# Designing a minibinder for a DUF2786 domain-containing protein

The binder covers a mixed surface of helices, strands and loops on its target, a DUF2786 domain-containing protein from Alphaproteobacteria. Greasy patches lie among charged side chains.

Target sequence: MDKKIIDKIRKCLALARSGNENEAASALAKARELMDAHGVRERDLELADIEEATARAGRAKRPPLWETVLSNTVCKALQVTCFLDESGDRTFVGRGASAEVASYAFAVLFRKLKTARAAYITAHLKRCKPARKRARADAFCEAWAAAVYVKIQSLFPDQHEDEVVARYIAQRHPTLVPVGCRRSSAQGAAAGRDRLRGVVAGRDVDLNAGLEGDTVQPLALT

Starting 89-residue binder: MEIKVFENEEELEEFLKREGFEVFDPVELPPEEGFITPSFLPDPDEGRILGIFQAENENGDYIFVAFKPKDSDKLYVLIFKLDKLKRRK

Computed backbone of the complex, before any changes:
């Protein structure tokens, strides 16, 4: 689909809404003429409003489950869809500014959890051997992310999948394939304490202002 | 999100087995710690979250939240299905 033609059609439609009656009628006729000539349907114009924004992620081949819970949180809150790009970073797809806001919200959550993880390791896991330290830290992070997910879901009731975003992704990214996540293998009473501490810490996270549009420019975009 | 209501914990355990869920280290919140009330229920300040746990079955990954409304003997369970993760090749 030719971007220049889409842009021209959208400009005509905008003039049709904001012009005087004669100007509006002429602009609408021109828009319909261009749509007919180039095979552009109104559904195709909907796709032009879809944007992508990518946030730096952990880039593991099998990302940790807690990272995916964070991206799910953002996706549900902002009605965007997320996939991993070739680098393992997270690309958000949504209408208008939603993708950019989502990438920022994810970056904030990701940084907060990584900071909480490091602090938790120092406070409680310093003497654990590397494999056990990772598993128990992941248990803490999974519970933290789950608590944030639940809190955000309660503030932003479930909405149906956005059909336009789904069509955009199917057309623009036909080679997406499923990928699995890495889970904590930690079990037992110690892991139960890790998860309880995770829930308590994640429960206190406040992201409402950031998700509601109090946006700071994403770090990676400059 | 789905909401299911169970008469007790035994019914929840039966449901989890019937649906093939593998549950990962459930978190039970002490009474003094469980104050996250879901806002999408009628009168959201009228209940307590009793626990949050993650589960997996053949359909994917889920987050479960068990809570008890005020003045109810029943166990309410919020069921959140996570989107399947995809990667661009």
């Amino acid at each position: 689909m030719d971007k220049k033609i889409i842009d021209k059609i959208r400009k005509c439609l905008a003039l049709a809404r904001s012009g005087n009656e004669n100007e509006a009628a002429s602009a609408l006729a021109k828009a319909r003429e261009l749509m007919d000539a180039h095979g552009v349907r109104e559904r195709d114009l909907e796709l032009a409003d879809i944007e992508e924004a990518t946030a730096r992620a952990g880039r593991a081949k099998r990302p940790p489950l807690w990272e995916t819970v964070l991206s799910n949180t953002v996706c549900k809150a902002l009605q965007v869809t997320c996939f991993l790009d070739e680098s393992g970073d997270r690309t958000f797809v949504g209408r208008g500014a939603s993708a950019e806001v989502a990438s920022y919200a994810f970056a904030v959550l990701f940084r907060k959890l990584k900071t909480a993880r490091a602090a938790y390791i120092t406070a409680h896991l310093k003497r654990c051997k590397p494999a056990r330290k990772r598993a128990r830290a992941d248990a803490f992070c999974e519970a933290w992310a789950a608590a944030v997910y639940v809190k955000i879901q309660s503030l932003f009731p479930d909405q149906h999948e956005d059909e336009v975003v789904a069509r955009y992704i199917a057309q623009r990214h036909p080679t997406l394939v499923p990928v699995g996540c890495r889970r904590s293998s930690a079990q037992g009473a110690a892991a139960g304490r890790d998860r309880l501490r995770g829930v308590v810490a994640g429960r206190d996270v406040d992201l409402n202002a950031g998700l509601e549009g109090d946006t700071v420019q994403p770090l990676a975009l400059t | 999100m789905e909401i299911k209501v169970f008469e007790n914990e035994e019914e929840l355990e039966e449901f989890l087995k019937r649906e093939g869920f593998e549950v990962f280290d459930p978190v039970e919140l002490p009474p003094e710690e469980g104050f996250i009330t879901p806002s999408f229920l009628p009168d959201p300040d009228e209940g307590r979250i009793l626990g949050i746990f993650q589960a997996e079955n053949e359909n994917g990954d889920y987050i479960f939240v068990a809570f008890k409304p005020k003045d109810s003997d029943k166990l309410y369970v919020l069921i959140f299905k996570l989107d399947k993760l995809k990667r661009r090749k």

All structures and binding changes here are computed, and none has been observed experimentally. Substitutions are always in the binder. Each variant is made from and compared with the parent sequence, the best design so far, which changes only where stated.

## 1. What do P38E and L82E do?

Prediction: The pair is expected to hurt binding. In the parent, Pro38 rests on target Ser154, and Leu82 on target Asn72 and Tyr149. The variant has no reliable pose, so its contacts are unknown. Charge may suit these packing sites poorly, though neither substitution is isolated.

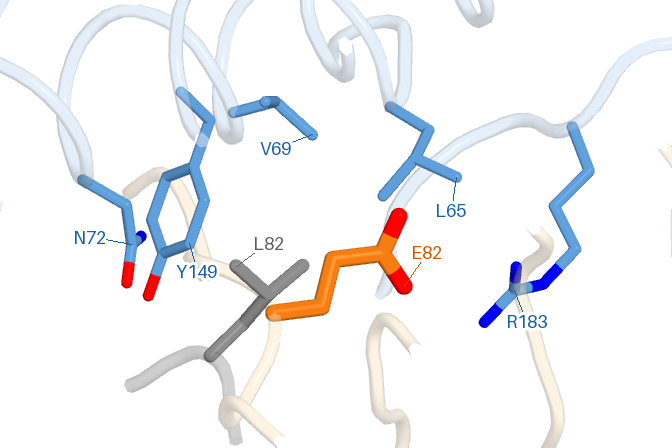
L82E overlaid on the parent's pose, with the old side chain gray, the new one orange and target residues, including Asn72 and Tyr149, blue. In every panel, a dashed line is a polar contact in that particular model; the text counts only contacts that most of the models share.

## 2. How do L82K and L85W fare?

Prediction: This variant is predicted to bind far worse. Leu85 normally lies against target Pro63, Leu84 and Val179, hydrogen-bonding backbone to backbone with Val179. Tryptophan might crowd that site, or lysine might disturb Leu82's packing site. The model cannot place the variant with confidence.

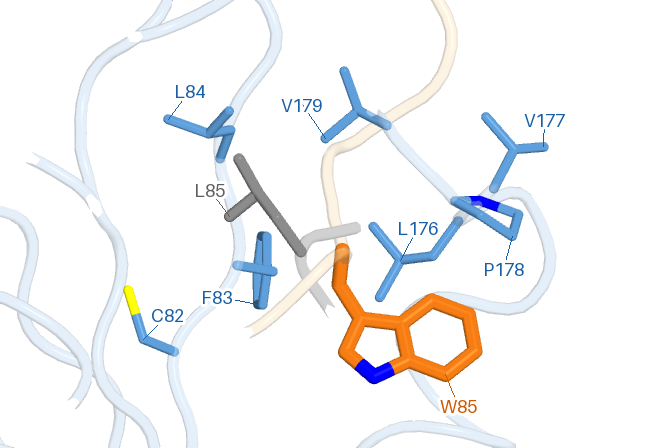
L85W with target Phe83, Leu84 and Val179.

## 3. What follows from F80K?

Prediction: The modelled interface deteriorates sharply. Phe80, on a binder strand, presses against Tyr149 and Gln153 of a target helix. Lysine trades a flat, nonpolar ring for a flexible, charged chain, and no dependable pose remains. Since this substitution stands alone, it suggests that the ring's packing matters.

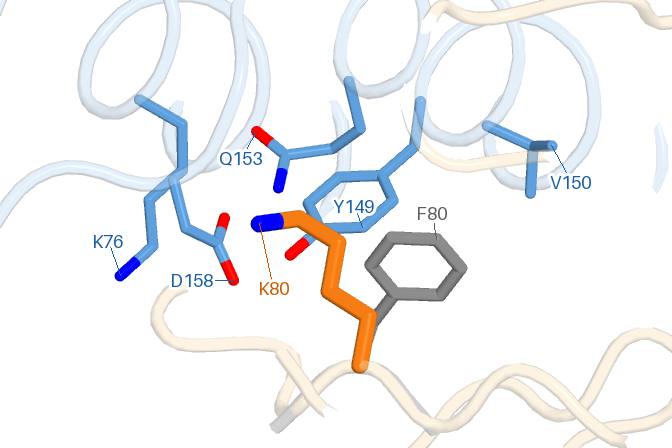
F80K overlaid on the parent's pose, with target Tyr149 and Gln153.

## 4. What about I63V with F80N?

Prediction: The predicted effect is strongly negative. Ile63 covers target Ala146 and Tyr149, sharing the tyrosine with Phe80. Both replacements are smaller, and asparagine is polar, so they probably leave this helix face poorly covered. The pose is uncertain, but losing Phe80 could suffice, given variant 3.

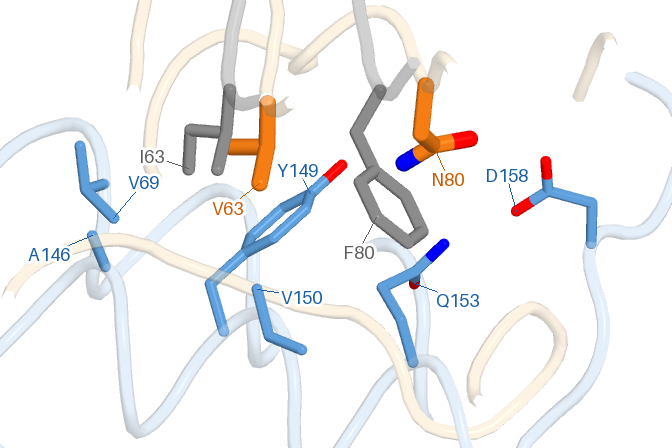
I63V and F80N overlaid on the parent's pose, with target Ala146, Tyr149 and Gln153.

## 5. What does L29A change?

Prediction: Modelled binding stays about the same. Leu29, in a loop, touches target Val199, whereas alanine makes no lasting contact. Binder Glu33 loses its backbone hydrogen bond to target Arg203, while binder Arg87 gains a bond to the backbone of target Lys61. Leu29's contact appears dispensable.

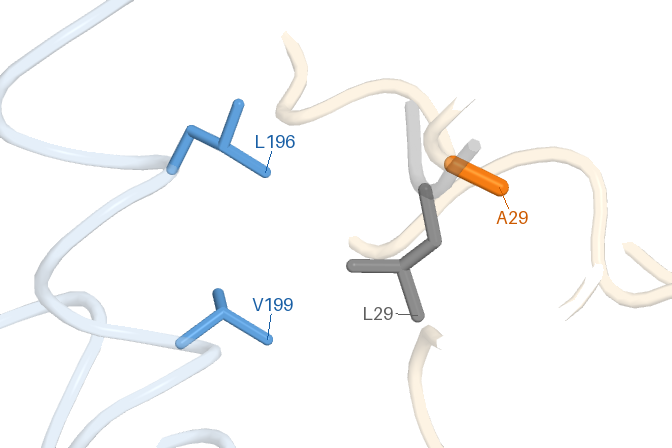
L29A with target Leu196 and Val199.

## 6. How does the binder take E56L and I63L?

Prediction: The variant is predicted to bind worse. Glu56 forms a salt bridge with target Arg183, which leucine cannot do. At position 63, leucine moves the branch point of a side chain fitted against target Ala146 and Tyr149. Either could matter, and the pose is too uncertain to tell.

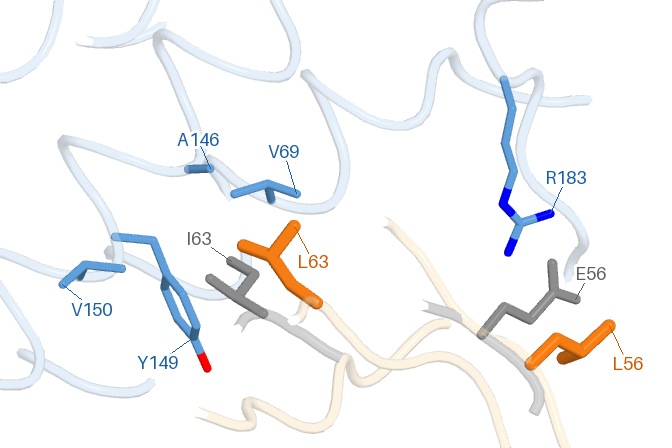
E56L and I63L with target Ala146, Tyr149 and Arg183.

## 7. What happens with S39V and D83E?

Prediction: These are expected to hurt considerably. Ser39 hydrogen-bonds to the backbone of target Ser154. Asp83 has a backbone hydrogen bond to target Asn72 and a salt bridge with target Lys76. Valine removes a hydroxyl and glutamate lengthens the acid, but with no trustworthy pose the cause remains open.

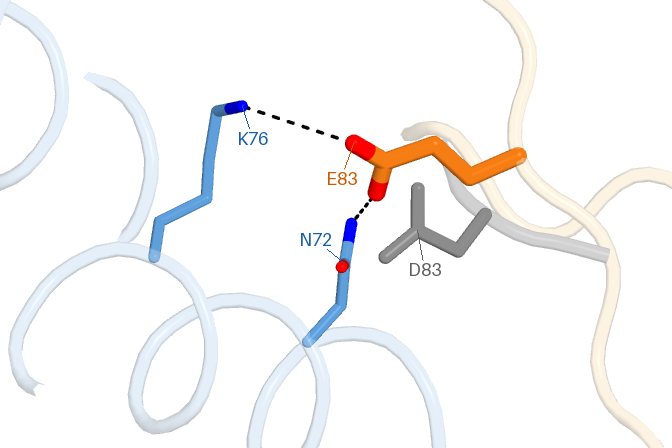
D83E with target Asn72 and Lys76.

## 8. What comes of Q54S and L82R?

Prediction: The modelled interface deteriorates greatly, leaving no credible pose. Serine may be too short to keep Gln54's hydrogen bond to the backbone of target Glu142. Arginine is another charged replacement for Leu82 beside target Tyr149. All of these fare poorly, suggesting a nonpolar preference, but each comes with another substitution.

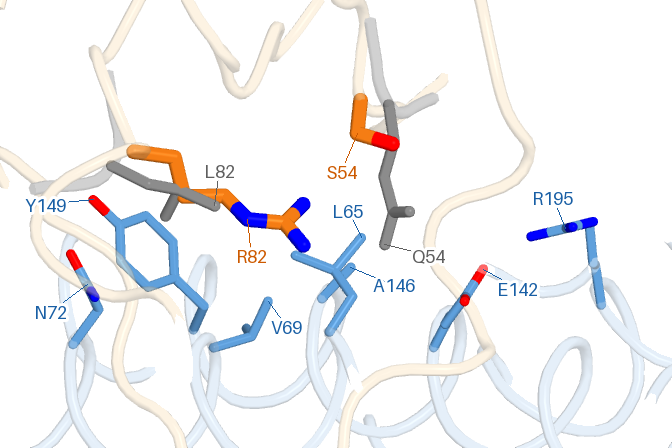
Q54S and L82R overlaid on the parent's pose, with target Asn72, Glu142 and Tyr149.

## 9. How do I52V and I63L fare?

Prediction: The predicted effect is negative, and the pose is unresolved. Ile52 only grazes target Ala146, while Ile63 sits firmly against it and target Tyr149. I63L also appears in variant 6, hinting that isoleucine's shape suits this strand position, though it is never changed alone.

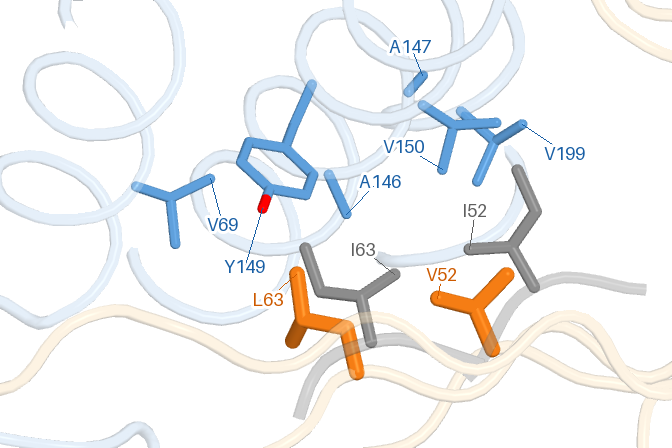
I52V and I63L with target Ala146 and Tyr149.

## 10. What do S39E and D83K do?

Prediction: Little change in binding is expected. Glu39 loses serine's hydrogen bond and only brushes target Ser154. Lys83 gives up the salt bridge with target Lys76 but keeps the backbone bond to target Asn72, and binder Arg88 gains contact with target Val177. The lost interactions seem optional, so their loss is unlikely to explain variant 7.

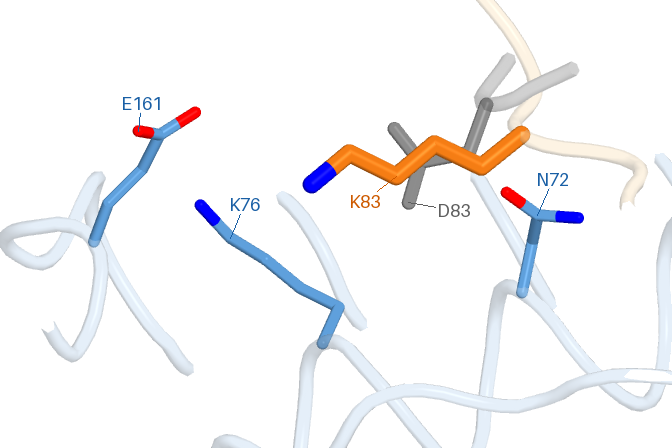
D83K with target Asn72 and Lys76.

## 11. What about L85K with K89L?

Prediction: The pair is predicted to bind much worse. Terminal Lys89 scarcely reaches target Thr175 and Val177, whereas Leu85 nestles among target Pro63, Leu84 and Val179. Charge in that nonpolar site is the likelier problem, although no firm pose supports the inference.

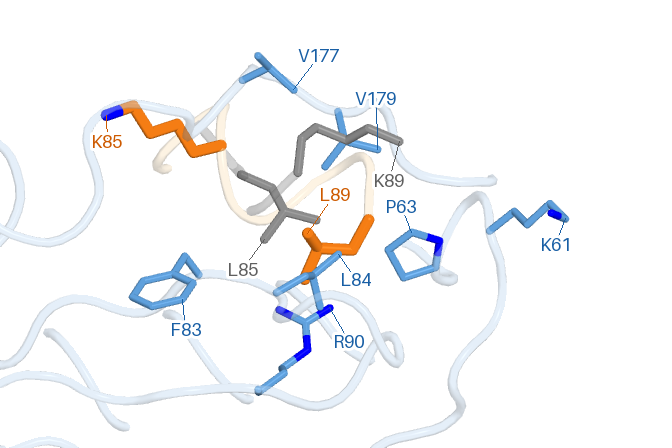
L85K and K89L overlaid on the parent's pose, with target Pro63, Leu84, Val177 and Val179.

## 12. What follows from K86L and R87L?

Prediction: The modelled interface improves greatly, and this variant becomes the parent sequence. Both positions lie in the binder's last strand and keep their backbone hydrogen bonds, to target Leu84 and Val177 respectively. Leu86 touches target Leu176 and Pro178, where lysine touched Leu176 and Val177. Leu87 still covers target Leu84 and Val179 but loses arginine's bond to the backbone of target Glu86.

Leucines plausibly suit these greasy strands better than charges do, though the credit is shared. Elsewhere, binder Pro30 and Glu33 gain contact with target Leu196 and Val200, Gly34 takes over Glu33's backbone bond to target Arg203, and the binder's hold on target Ser154 loosens.

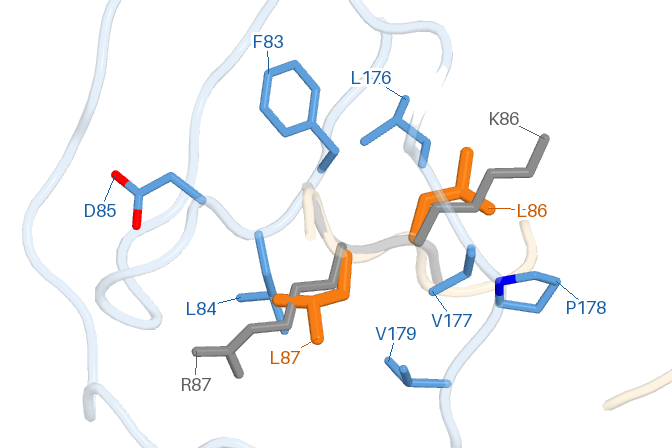
K86L and R87L with target Leu84, Leu176, Pro178 and Val179.

## 13. What happens with G34D and D61Y?

Prediction: Together they are expected to help, and both enter the parent sequence. Asp34 keeps glycine's backbone bond to target Arg203. Tyr61 exchanges aspartate's salt bridge with target Arg183 for packing against target Leu65 and Cys181, plus a hydrogen bond to the Cys181 backbone.

Binder Glu22 now pairs with target Arg183. Binder Phe24 and Gln54 reach target Leu65 and Ala146, while Asp25 stops lying against target Arg195. Tyrosine's ring and hydroxyl offer a plausible explanation, but its effect is not isolated.

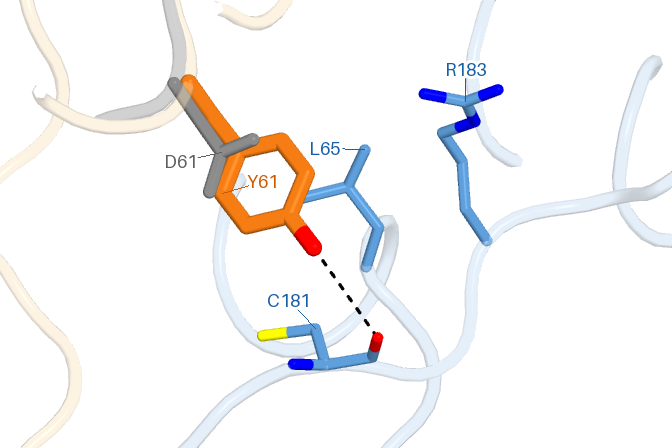
D61Y with target Leu65, Cys181 and Arg183.

## 14. How do V27L and R88W fare?

Prediction: The predicted effect is negative. Val27 fits against target Arg195, Leu196 and Val199, but leucine finds no stable contact. Trp88 keeps most of arginine's contacts, including the backbone bond to target Leu84, yet loses target His173. Binder Phe35, Pro38 and Leu85 also lose packing, so the extra bulk may unsettle the wider fit.

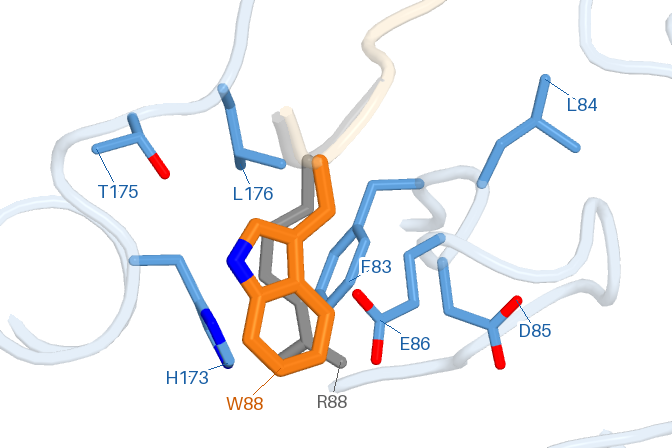
R88W with target Phe83, Asp85, His173 and Leu176.

## 15. What does I36P change?

Prediction: The variant is predicted to bind better and becomes the parent sequence. Ile36 has no persistent target contact, whereas proline rests against target Arg203. Its ring also restricts the backbone, which may hold this loop in a suitable shape.

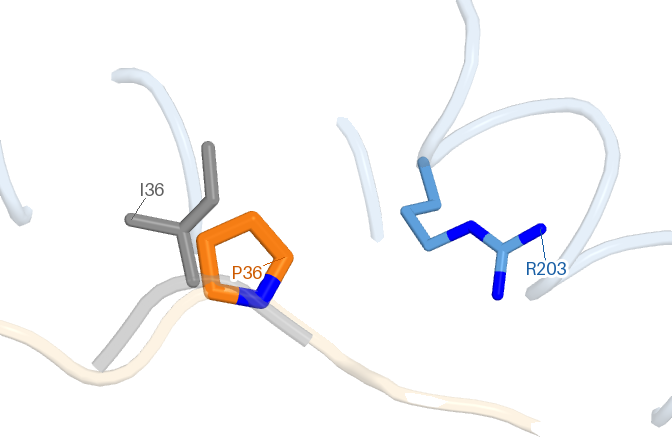
I36P with target Arg203.

## 16. What comes of D83Q and L85A?

Prediction: The predicted effect is roughly neutral. Gln83 loses the salt bridge with target Lys76, and Ala85 loses leucine's packing, but their backbone bonds to target Asn72 and Val179 survive. Binder Lys84 gains contact with target Pro178. In this parent, the backbone may matter more than these side chains.

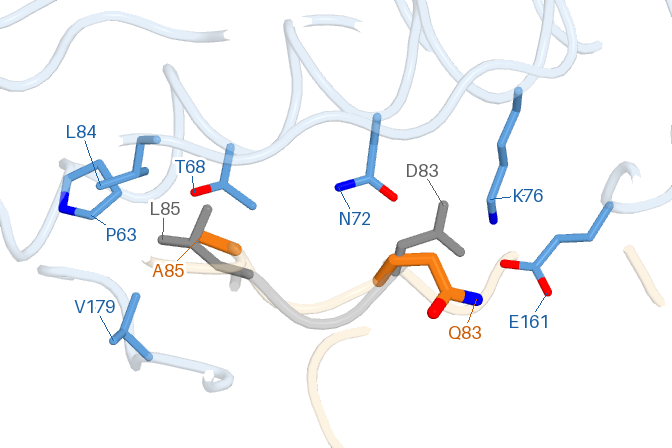
D83Q and L85A with target Asn72, Lys76, Leu84 and Val179.

## 17. What does E22I do?

Prediction: The modelled interface neither improves nor deteriorates appreciably. Isoleucine drops Glu22's salt bridge with target Arg183 and makes no steady contact. Binder Asp25 pairs with target Arg195, perhaps compensating, though it also approaches the like-charged target Glu142.

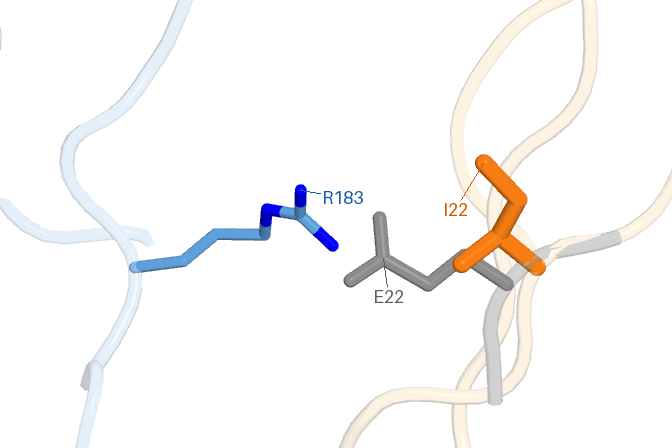
E22I with target Arg183.

## 18. What about L85M?

Prediction: Binding is expected to stay much the same. Methionine keeps the backbone bond to target Val179 and touches target Pro63 and Leu84, but shifts its other packing from Val179 and Cys181 to target Glu67, Thr68 and Ser71. Binder Arg88 gains a salt bridge with target Asp85, while Asp83 loses its bridge with target Lys76. These exchanges apparently balance.

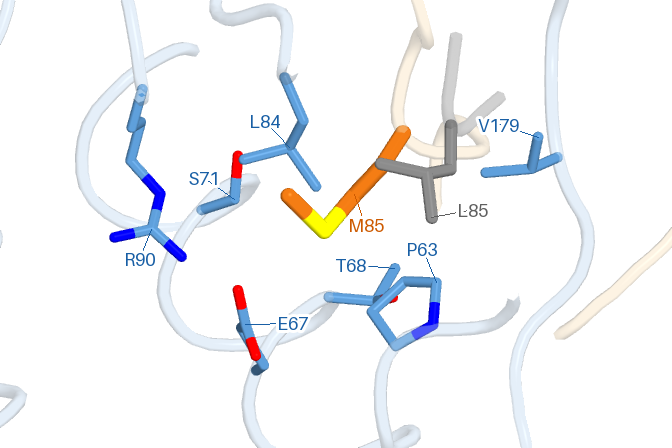
L85M with target Pro63, Thr68, Leu84 and Val179.

## What this target wants from a binder

The best design carries G34D, I36P, D61Y, K86L and R87L. It has a confidently modelled interface and is predicted to bind far better than the start.

Final sequence: MEIKVFENEEELEEFLKREGFEVFDPVELPPEEDFPTPSFLPDPDEGRILGIFQAENENGYYIFVAFKPKDSDKLYVLIFKLDKLLLRK

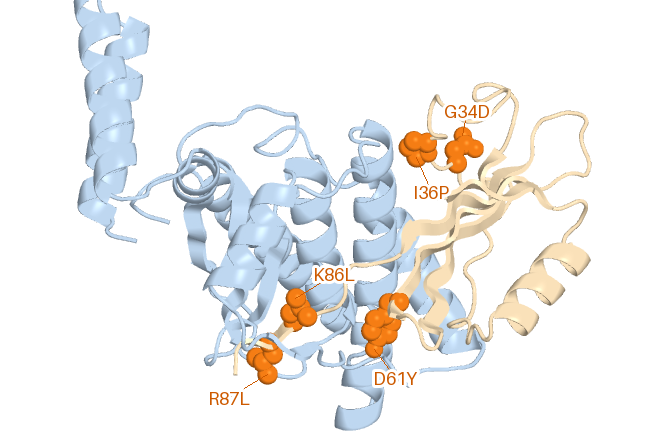
The final complex, with the target pale blue, the binder pale orange and side chains that differ from the start as orange spheres.

The predictions favor nonpolar cover for the target helix around Ala146 and Tyr149. Phe80 has the most direct support, with Ile63 and Leu82 implicated by paired substitutions. They also favor a terminal binder strand that hydrogen-bonds to the target's backbone, with leucines at 86 and 87 and arginine retained at 88. Position 85 accepts leucine, methionine or alanine.

Around these anchors, the models favor Tyr61 against target Leu65 and Cys181, a compact Val27 against target Leu196 and Val199, and Pro36, accompanied by Asp34, at target Arg203. Polar Gln54 and acidic Glu56 are worth keeping for target Glu142 and Arg183, although neither is tested alone. The salt bridges from binder positions 22 and 83 appear optional.

The predictions argue against lysine or asparagine at 80 and, less directly, against charge at 82, lysine or tryptophan at 85, reshaping Ile63, and enlarging positions 27 and 88 together.